Nanobody substitutions at the surface of an Ensifer DUF6916 protein

The starting design was a nanobody (VHH) modelled with its CDR3 loop lying along a strand of the target, a DUF6916 domain-containing protein from Ensifer. Nothing was tested at the bench: all structures and effects on binding described here were computed predictions.

Target sequence, possibly one domain of the protein: MELLTLQNFAGCVGQAFDLSLGESTVPLTLAEASPGTTQILPGMRRAPFSLVFRSSSAIVLPQQIYRLRNASLGALEIFLVPVARDKQGIVYQAVFN

Starting nanobody: QVQLVETGGGLVQTGGSLRLSCKASGRTSDIQTNGWFRQAPGKERDFVAKIIIIFGITTYADSVKGRFTISRDNASNMVYLLMNNLKPEDTAVYYCAASEDFDLFNNGEDFFDYWGQGTQVTVSS

Residues are numbered sequentially along each chain, without an antibody numbering scheme. In CDR3, the backbones of Phe102 and Leu104 were hydrogen bonded to those of target Arg85 and Val83, respectively, much as neighbouring strands pair in a sheet. Phe102 also rested against target Val60, Val83 and Ala84. Nearby, Asp101 met target Arg85, Asp103 met target Ala84, Phe105 met target Val83, and the Glu100 backbone was hydrogen bonded to target Arg85. From CDR1, Gln32 reached the same arginine. In CDR2, Ile54 and Phe55 lay against target Val60, with Phe55 extending to target Pro82.

1. The substitution p.Asp103Val had a strongly negative predicted effect. The CDR3 aspartate had rested on target Ala84, but with valine the nanobody could not be placed reliably. A hydrophobic residue might seem a natural partner for alanine, so the loss may reflect a disturbed loop shape. The starting design remained the current lead.

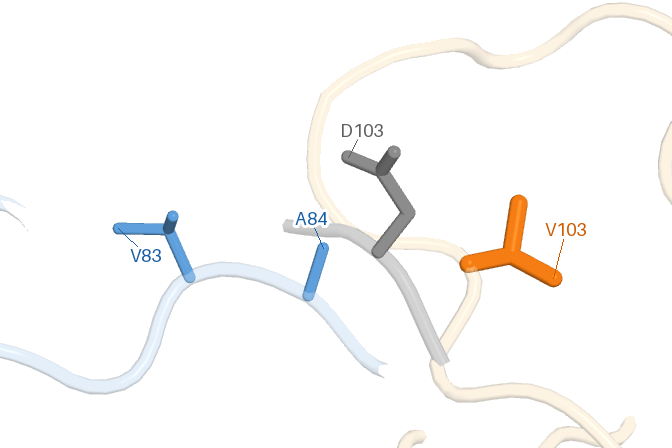
The p.Asp103Val mutant is laid onto the earlier design's pose near target Val83 and Ala84, with the old side chain gray, the new one orange and target residues blue. Throughout, dashed lines are the polar contacts of just the one model drawn; some don't hold up in repeat predictions, and the text doesn't count them.

2. For p.Asp101Tyr, the predicted effect was positive. Aspartate had touched only target Arg85, whereas tyrosine extended along Arg85, Asp86 and Lys87. A ring offers a broad surface for the aliphatic stems of arginine and lysine, and removing a negative charge near target Asp86 may also have helped. Although the backbone hydrogen bond from binder Glu100 to target Arg85 was lost, this mutant became the current lead.

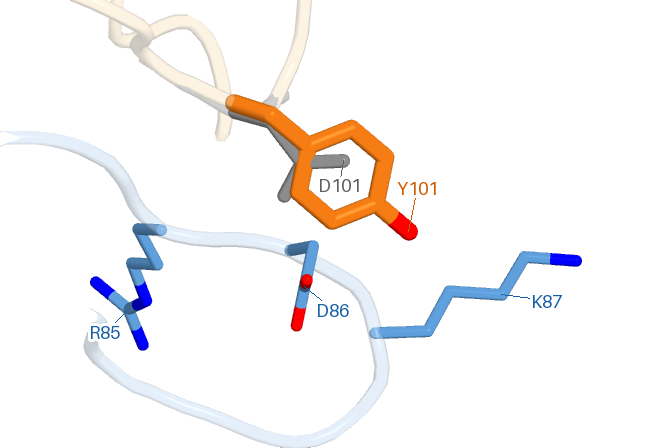
The p.Asp101Tyr substitution is shown with target Arg85, Asp86 and Lys87.

3. Combining p.Asp103Met/p.Phe105Leu gave a large negative predicted effect. The original CDR3 residues had contacted target Ala84 and Val83, respectively, and the mutant had no dependable placement. A charge and an aromatic ring disappeared together, so this result could not apportion the damage.

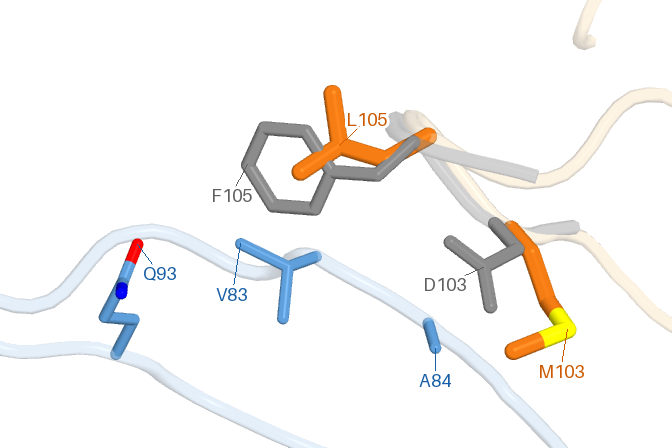
The p.Asp103Met/p.Phe105Leu pair appears beside target Val83, Ala84 and Gln93.

4. With p.Gln32Asp/p.Leu104Tyr, the predicted effect was positive. In CDR1, a neutral contact with target Arg85 became a salt bridge. In CDR3, Tyr104 kept the backbone hydrogen bond and packing with target Val83, while its larger side chain also reached target Val81. Charge pairing, wider hydrophobic coverage or both could explain the gain. Both substitutions joined Tyr101 in the current lead.

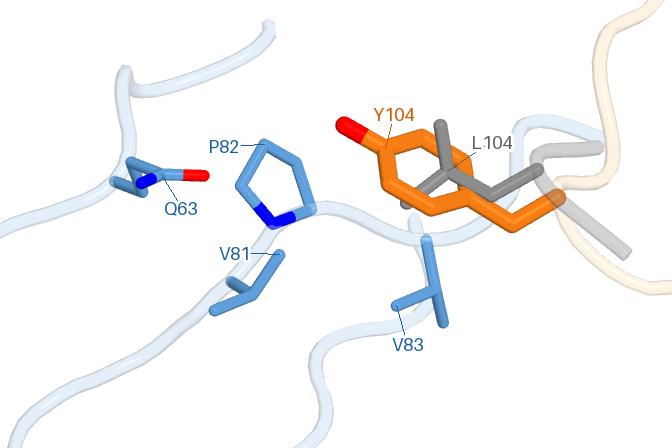
The p.Leu104Tyr substitution is drawn with target Gln63, Val81, Pro82 and Val83.

5. The predicted effect of p.Tyr101Phe was essentially neutral. Phenylalanine covered target Arg85, Asp86 and Lys87 as tyrosine had, suggesting that the ring supplied the useful contact and the hydroxyl added little. The current lead kept Tyr101.

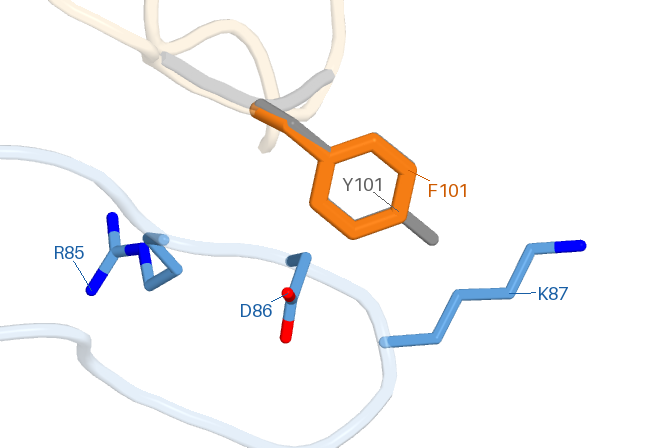
Target Arg85, Asp86 and Lys87 are shown around p.Tyr101Phe.

6. The p.Phe102Leu mutant was strongly negative in its predicted effect. Phenylalanine had spanned target Val60, Val83, Ala84 and Arg85 while pairing its backbone with that of Arg85; with leucine, the arrangement of the complex became uncertain. Leucine is hydrophobic too, but its smaller, branched side chain probably could not fill the space occupied by the flat ring.

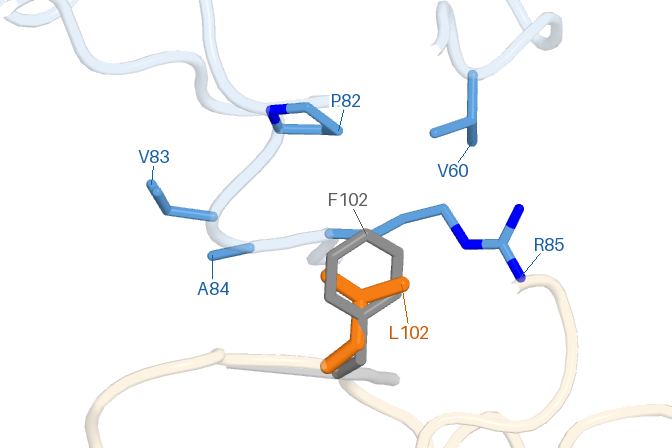
The p.Phe102Leu substitution appears among target Val60, Pro82, Val83, Ala84 and Arg85.

7. In CDR2, p.Ile54Trp had a negative predicted effect. Isoleucine only grazed target Val60 in the current lead, and tryptophan made no persistent contact with the target. The extra bulk added no interface, perhaps because the indole could not fit facing the valine.

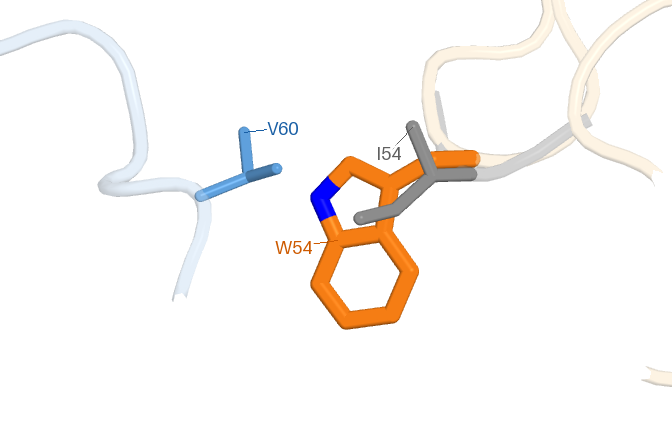
The p.Ile54Trp substitution is shown with target Val60.

8. A large negative effect was predicted for p.Asp103Tyr. The contact with target Ala84 gave way to one with target Asp86. The ring thus found a partner, but apparently could not replace what aspartate contributed to the loop or its fit.

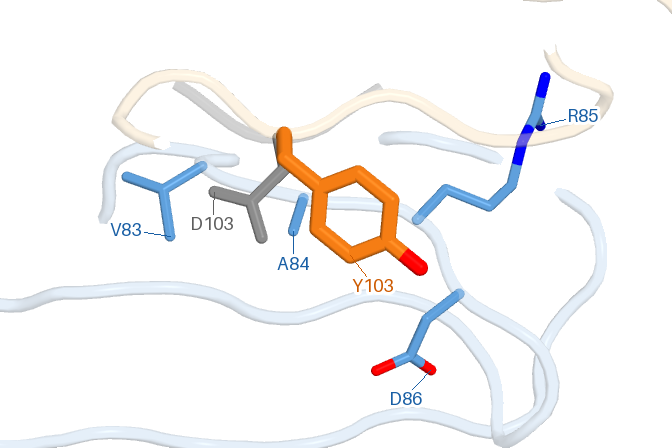
Target Val83, Ala84, Arg85 and Asp86 accompany p.Asp103Tyr.

9. For p.Phe105Met, the predicted effect was negative. Phenylalanine had leaned on target Val83, whereas methionine held no consistent contact. A flexible chain may settle less readily on this small hydrophobic surface than a rigid ring does.

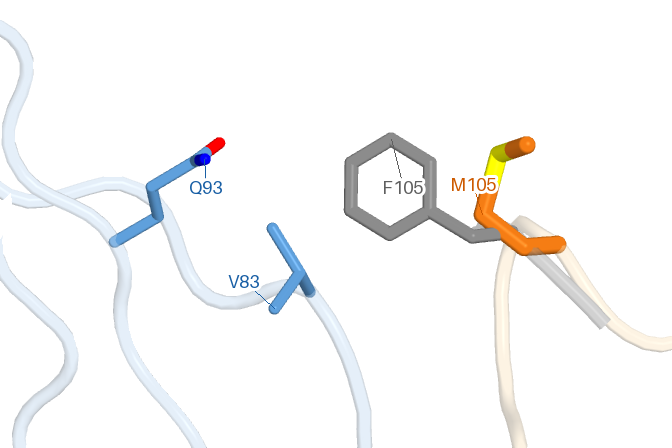
The p.Phe105Met substitution is drawn beside target Val83 and Gln93.

10. Together, p.Phe55Tyr/p.Phe105Trp had a negative predicted effect. In CDR2, Tyr55 retained target Pro82 but lost Val60. In CDR3, Trp105 retained target Val83 and added Gln93, while binder Tyr104 gained a hydrogen bond to the backbone of target Pro82. Lost coverage of target Val60 may have outweighed these additions, although the bulkier tryptophan could also have been responsible. Neither substitution was kept.

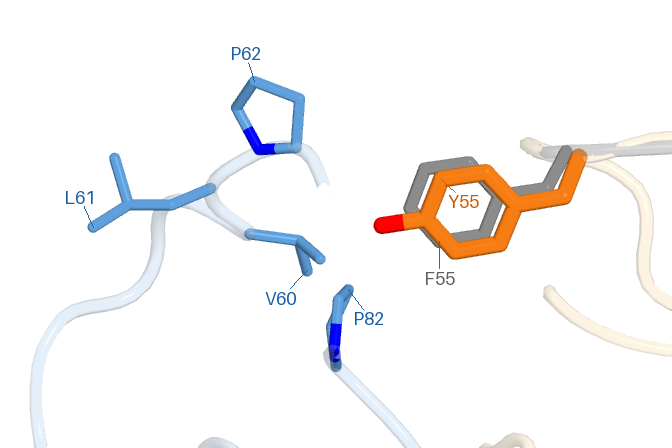
The p.Phe55Tyr substitution appears with target Val60, Leu61, Pro62 and Pro82.

11. The predicted effect of p.Ile54Ser/p.Phe102Leu was strongly negative. Ile54 had brushed target Val60 and Phe102 had covered both that valine and the target strand, but the mutant could not be positioned with confidence. Leu102 alone had already done comparable harm, so little could be learned about serine.

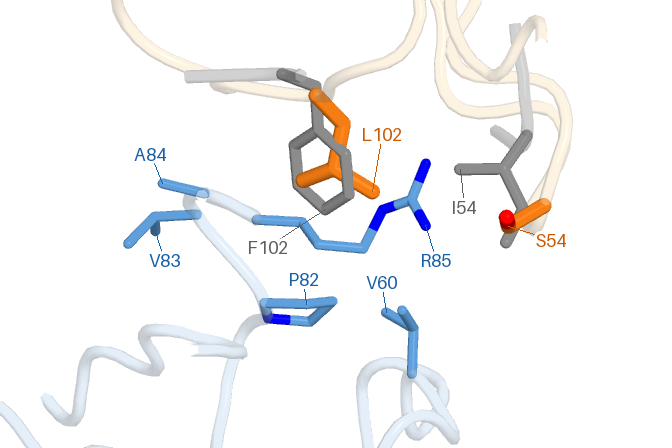
The p.Ile54Ser/p.Phe102Leu pair is shown with target Val60, Pro82, Val83, Ala84 and Arg85.

12. The CDR3 pair p.Phe102Arg/p.Tyr104Asn produced a large negative predicted effect. The rings had together covered a largely nonpolar patch including target Val60, Val81, Val83 and Ala84, and no reliable complex emerged without them. Polar replacements probably suited this patch poorly, and Arg102 may have been repelled by target Arg85, but the substitutions were not examined separately.

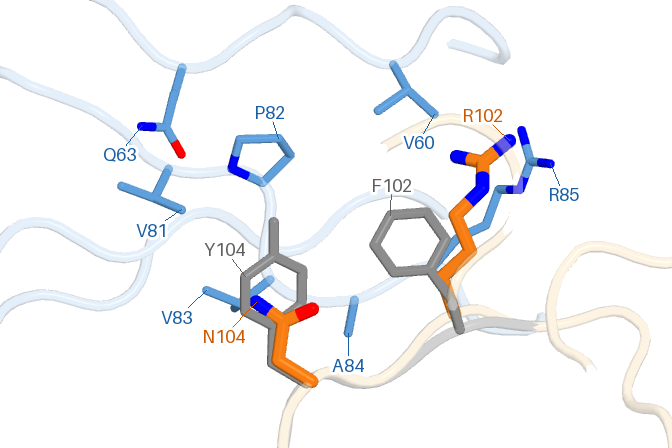
The p.Phe102Arg/p.Tyr104Asn mutant is laid onto the earlier design's pose beside target Val60, Gln63 and Val81 through Arg85.

13. In CDR1, p.Asp32Ala had a strongly negative predicted effect. The salt bridge to target Arg85 dwindled to a glancing contact, and the return of the binder Glu100 backbone hydrogen bond to that arginine did not compensate. This single substitution showed that Asp32 mattered in the current lead, most likely through its charge.

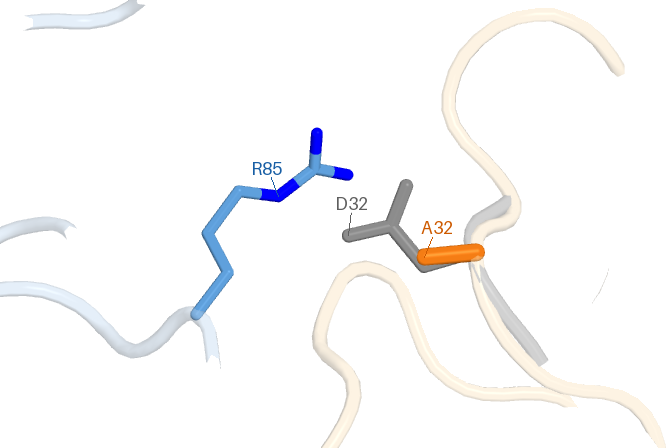
The p.Asp32Ala substitution is drawn with target Arg85.

14. For p.Asp103Gly, the predicted effect was large and negative. Where aspartate had rested on target Ala84, glycine only skimmed Val83 and Ala84, and binder Phe105 lost its contact with target Val83. Branched, aromatic and minimal replacements had now all fared badly. Aspartate may therefore help organise CDR3, since its modest target contact alone did not explain such sensitivity.

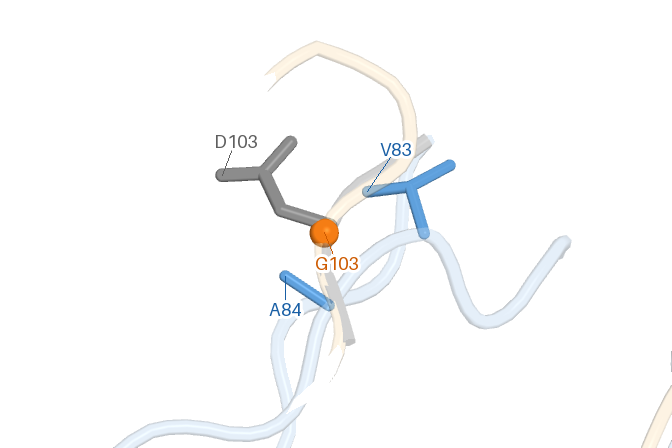
Target Val83 and Ala84 are shown beside p.Asp103Gly.

15. On its own, p.Phe105Leu gave a strongly negative predicted effect. Leucine failed to maintain the contact with target Val83, supporting the inference that a ring suits this position. The contacts did not reveal why it fared worse than methionine. This substitution could have sufficed to spoil mutant 3, though that did not clear Met103.

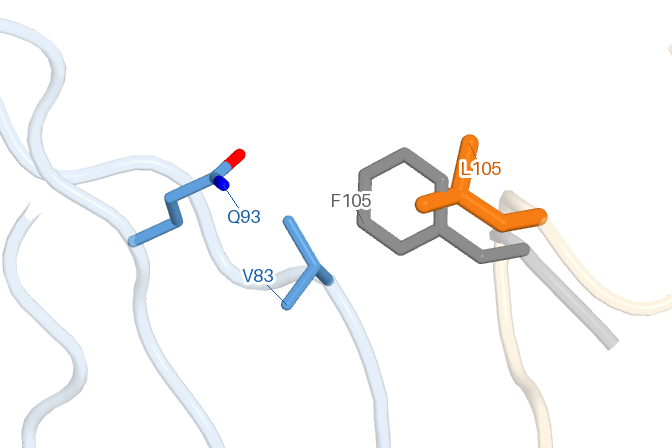
The p.Phe105Leu substitution appears near target Val83 and Gln93.

16. A strongly negative effect was predicted for p.Asp32Arg/p.Phe102Ile. The salt-bridge partner of target Arg85 became a like charge, the ring spanning target Val60 and the strand became a smaller branched chain, and the nanobody's position was left unresolved. Earlier mutants made either change a plausible cause.

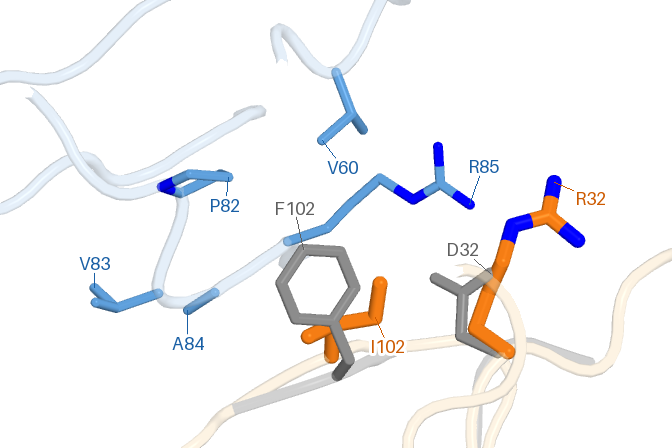
The p.Asp32Arg/p.Phe102Ile mutant is laid onto the earlier design's pose with target Val60 and Pro82 through Arg85.

17. The predicted effect of p.Tyr101Ala was negative. Alanine still touched target Asp86 but no longer reached Arg85 or Lys87. Since phenylalanine had matched tyrosine, the benefit at this position probably required aromatic surface as well as any relief from the original charge.

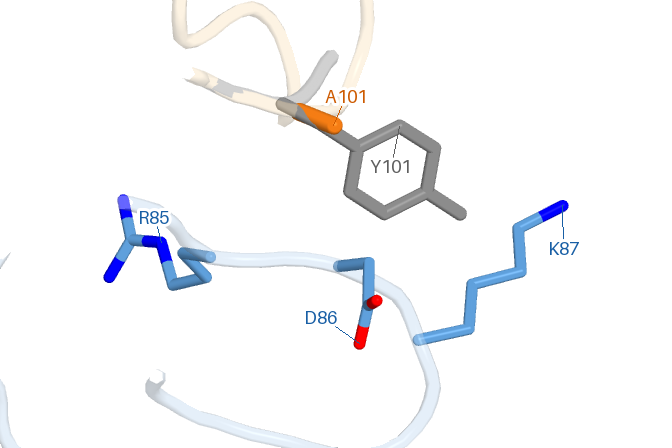
The p.Tyr101Ala substitution is shown against target Arg85, Asp86 and Lys87.

18. In CDR2, p.Ile57Arg had a positive predicted effect. Neither residue made sustained contact with the target, so the contacts did not explain the gain. An indirect influence on the loop or on surface charge was possible but speculative. Arg57 was carried into the current lead.

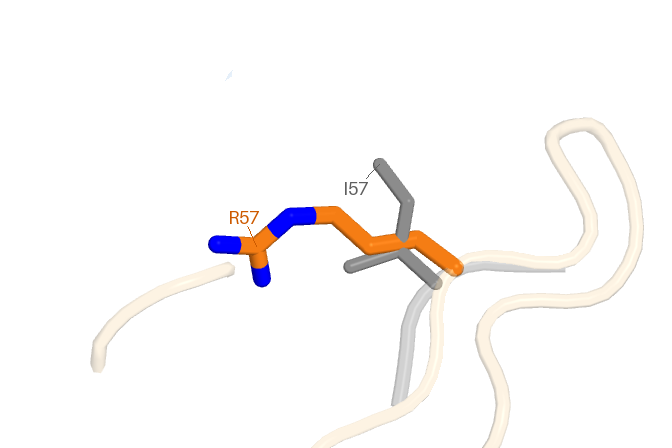
The p.Ile57Arg substitution is shown with no target residue close enough to draw.

19. With p.Tyr104Trp, the predicted effect was about neutral. Tryptophan preserved the contacts with target Val81 and Val83 and the backbone pairing with Val83, while exchanging packing against target Pro82 for a hydrogen bond to its backbone. The site appeared to accept either large aromatic residue, and the current lead kept tyrosine.

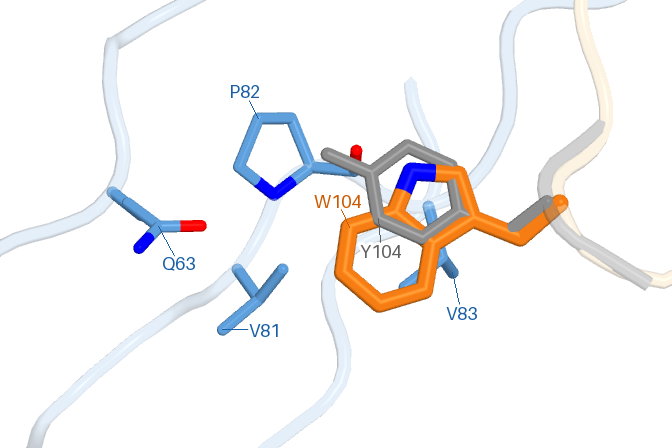
Target Gln63, Val81, Pro82 and Val83 are drawn around p.Tyr104Trp.

The best design overall was mutant 18, carrying p.Gln32Asp/p.Ile57Arg/p.Asp101Tyr/p.Leu104Tyr. It was predicted to be far better than the starting nanobody, and its interface was modelled with confidence.

Final nanobody: QVQLVETGGGLVQTGGSLRLSCKASGRTSDIDTNGWFRQAPGKERDFVAKIIIIFGRTTYADSVKGRFTISRDNASNMVYLLMNNLKPEDTAVYYCAASEYFDYFNNGEDFFDYWGQGTQVTVSS

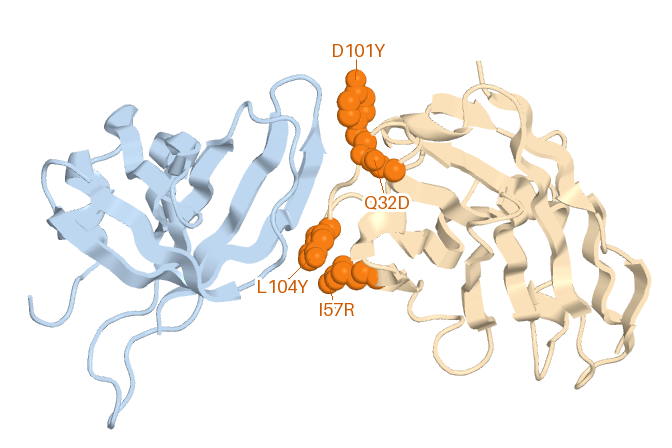
The whole final complex is shown with the target pale blue, the binder pale orange and the side chains that differ from the start as orange spheres.

The predictions favored a binder whose CDR3 paired its backbone with target Val83 and Arg85 and covered the surrounding surface with aromatic side chains. That meant tyrosine or phenylalanine at binder position 101 along target Arg85 to Lys87, phenylalanine at 102 between target Val60 and the strand, tyrosine or tryptophan at 104 over target Val81 to Val83, and phenylalanine at 105 against target Val83. They also favored aspartate at binder position 32, opposite target Arg85, and at 103, possibly for loop shape. In CDR2, the best design kept hydrophobic Ile54 and Phe55 at target Val60, while Arg57 helped for reasons that remained unclear.

The changes to avoid in the binder, according to these predictions, were removing either of those aspartates, replacing the rings at 102 or 105 with aliphatic chains, trimming 101 to alanine and enlarging 54 to tryptophan. Added bulk or a new contact was not enough by itself: the gains at the interface came where a side chain kept its existing target partners and extended or complemented them.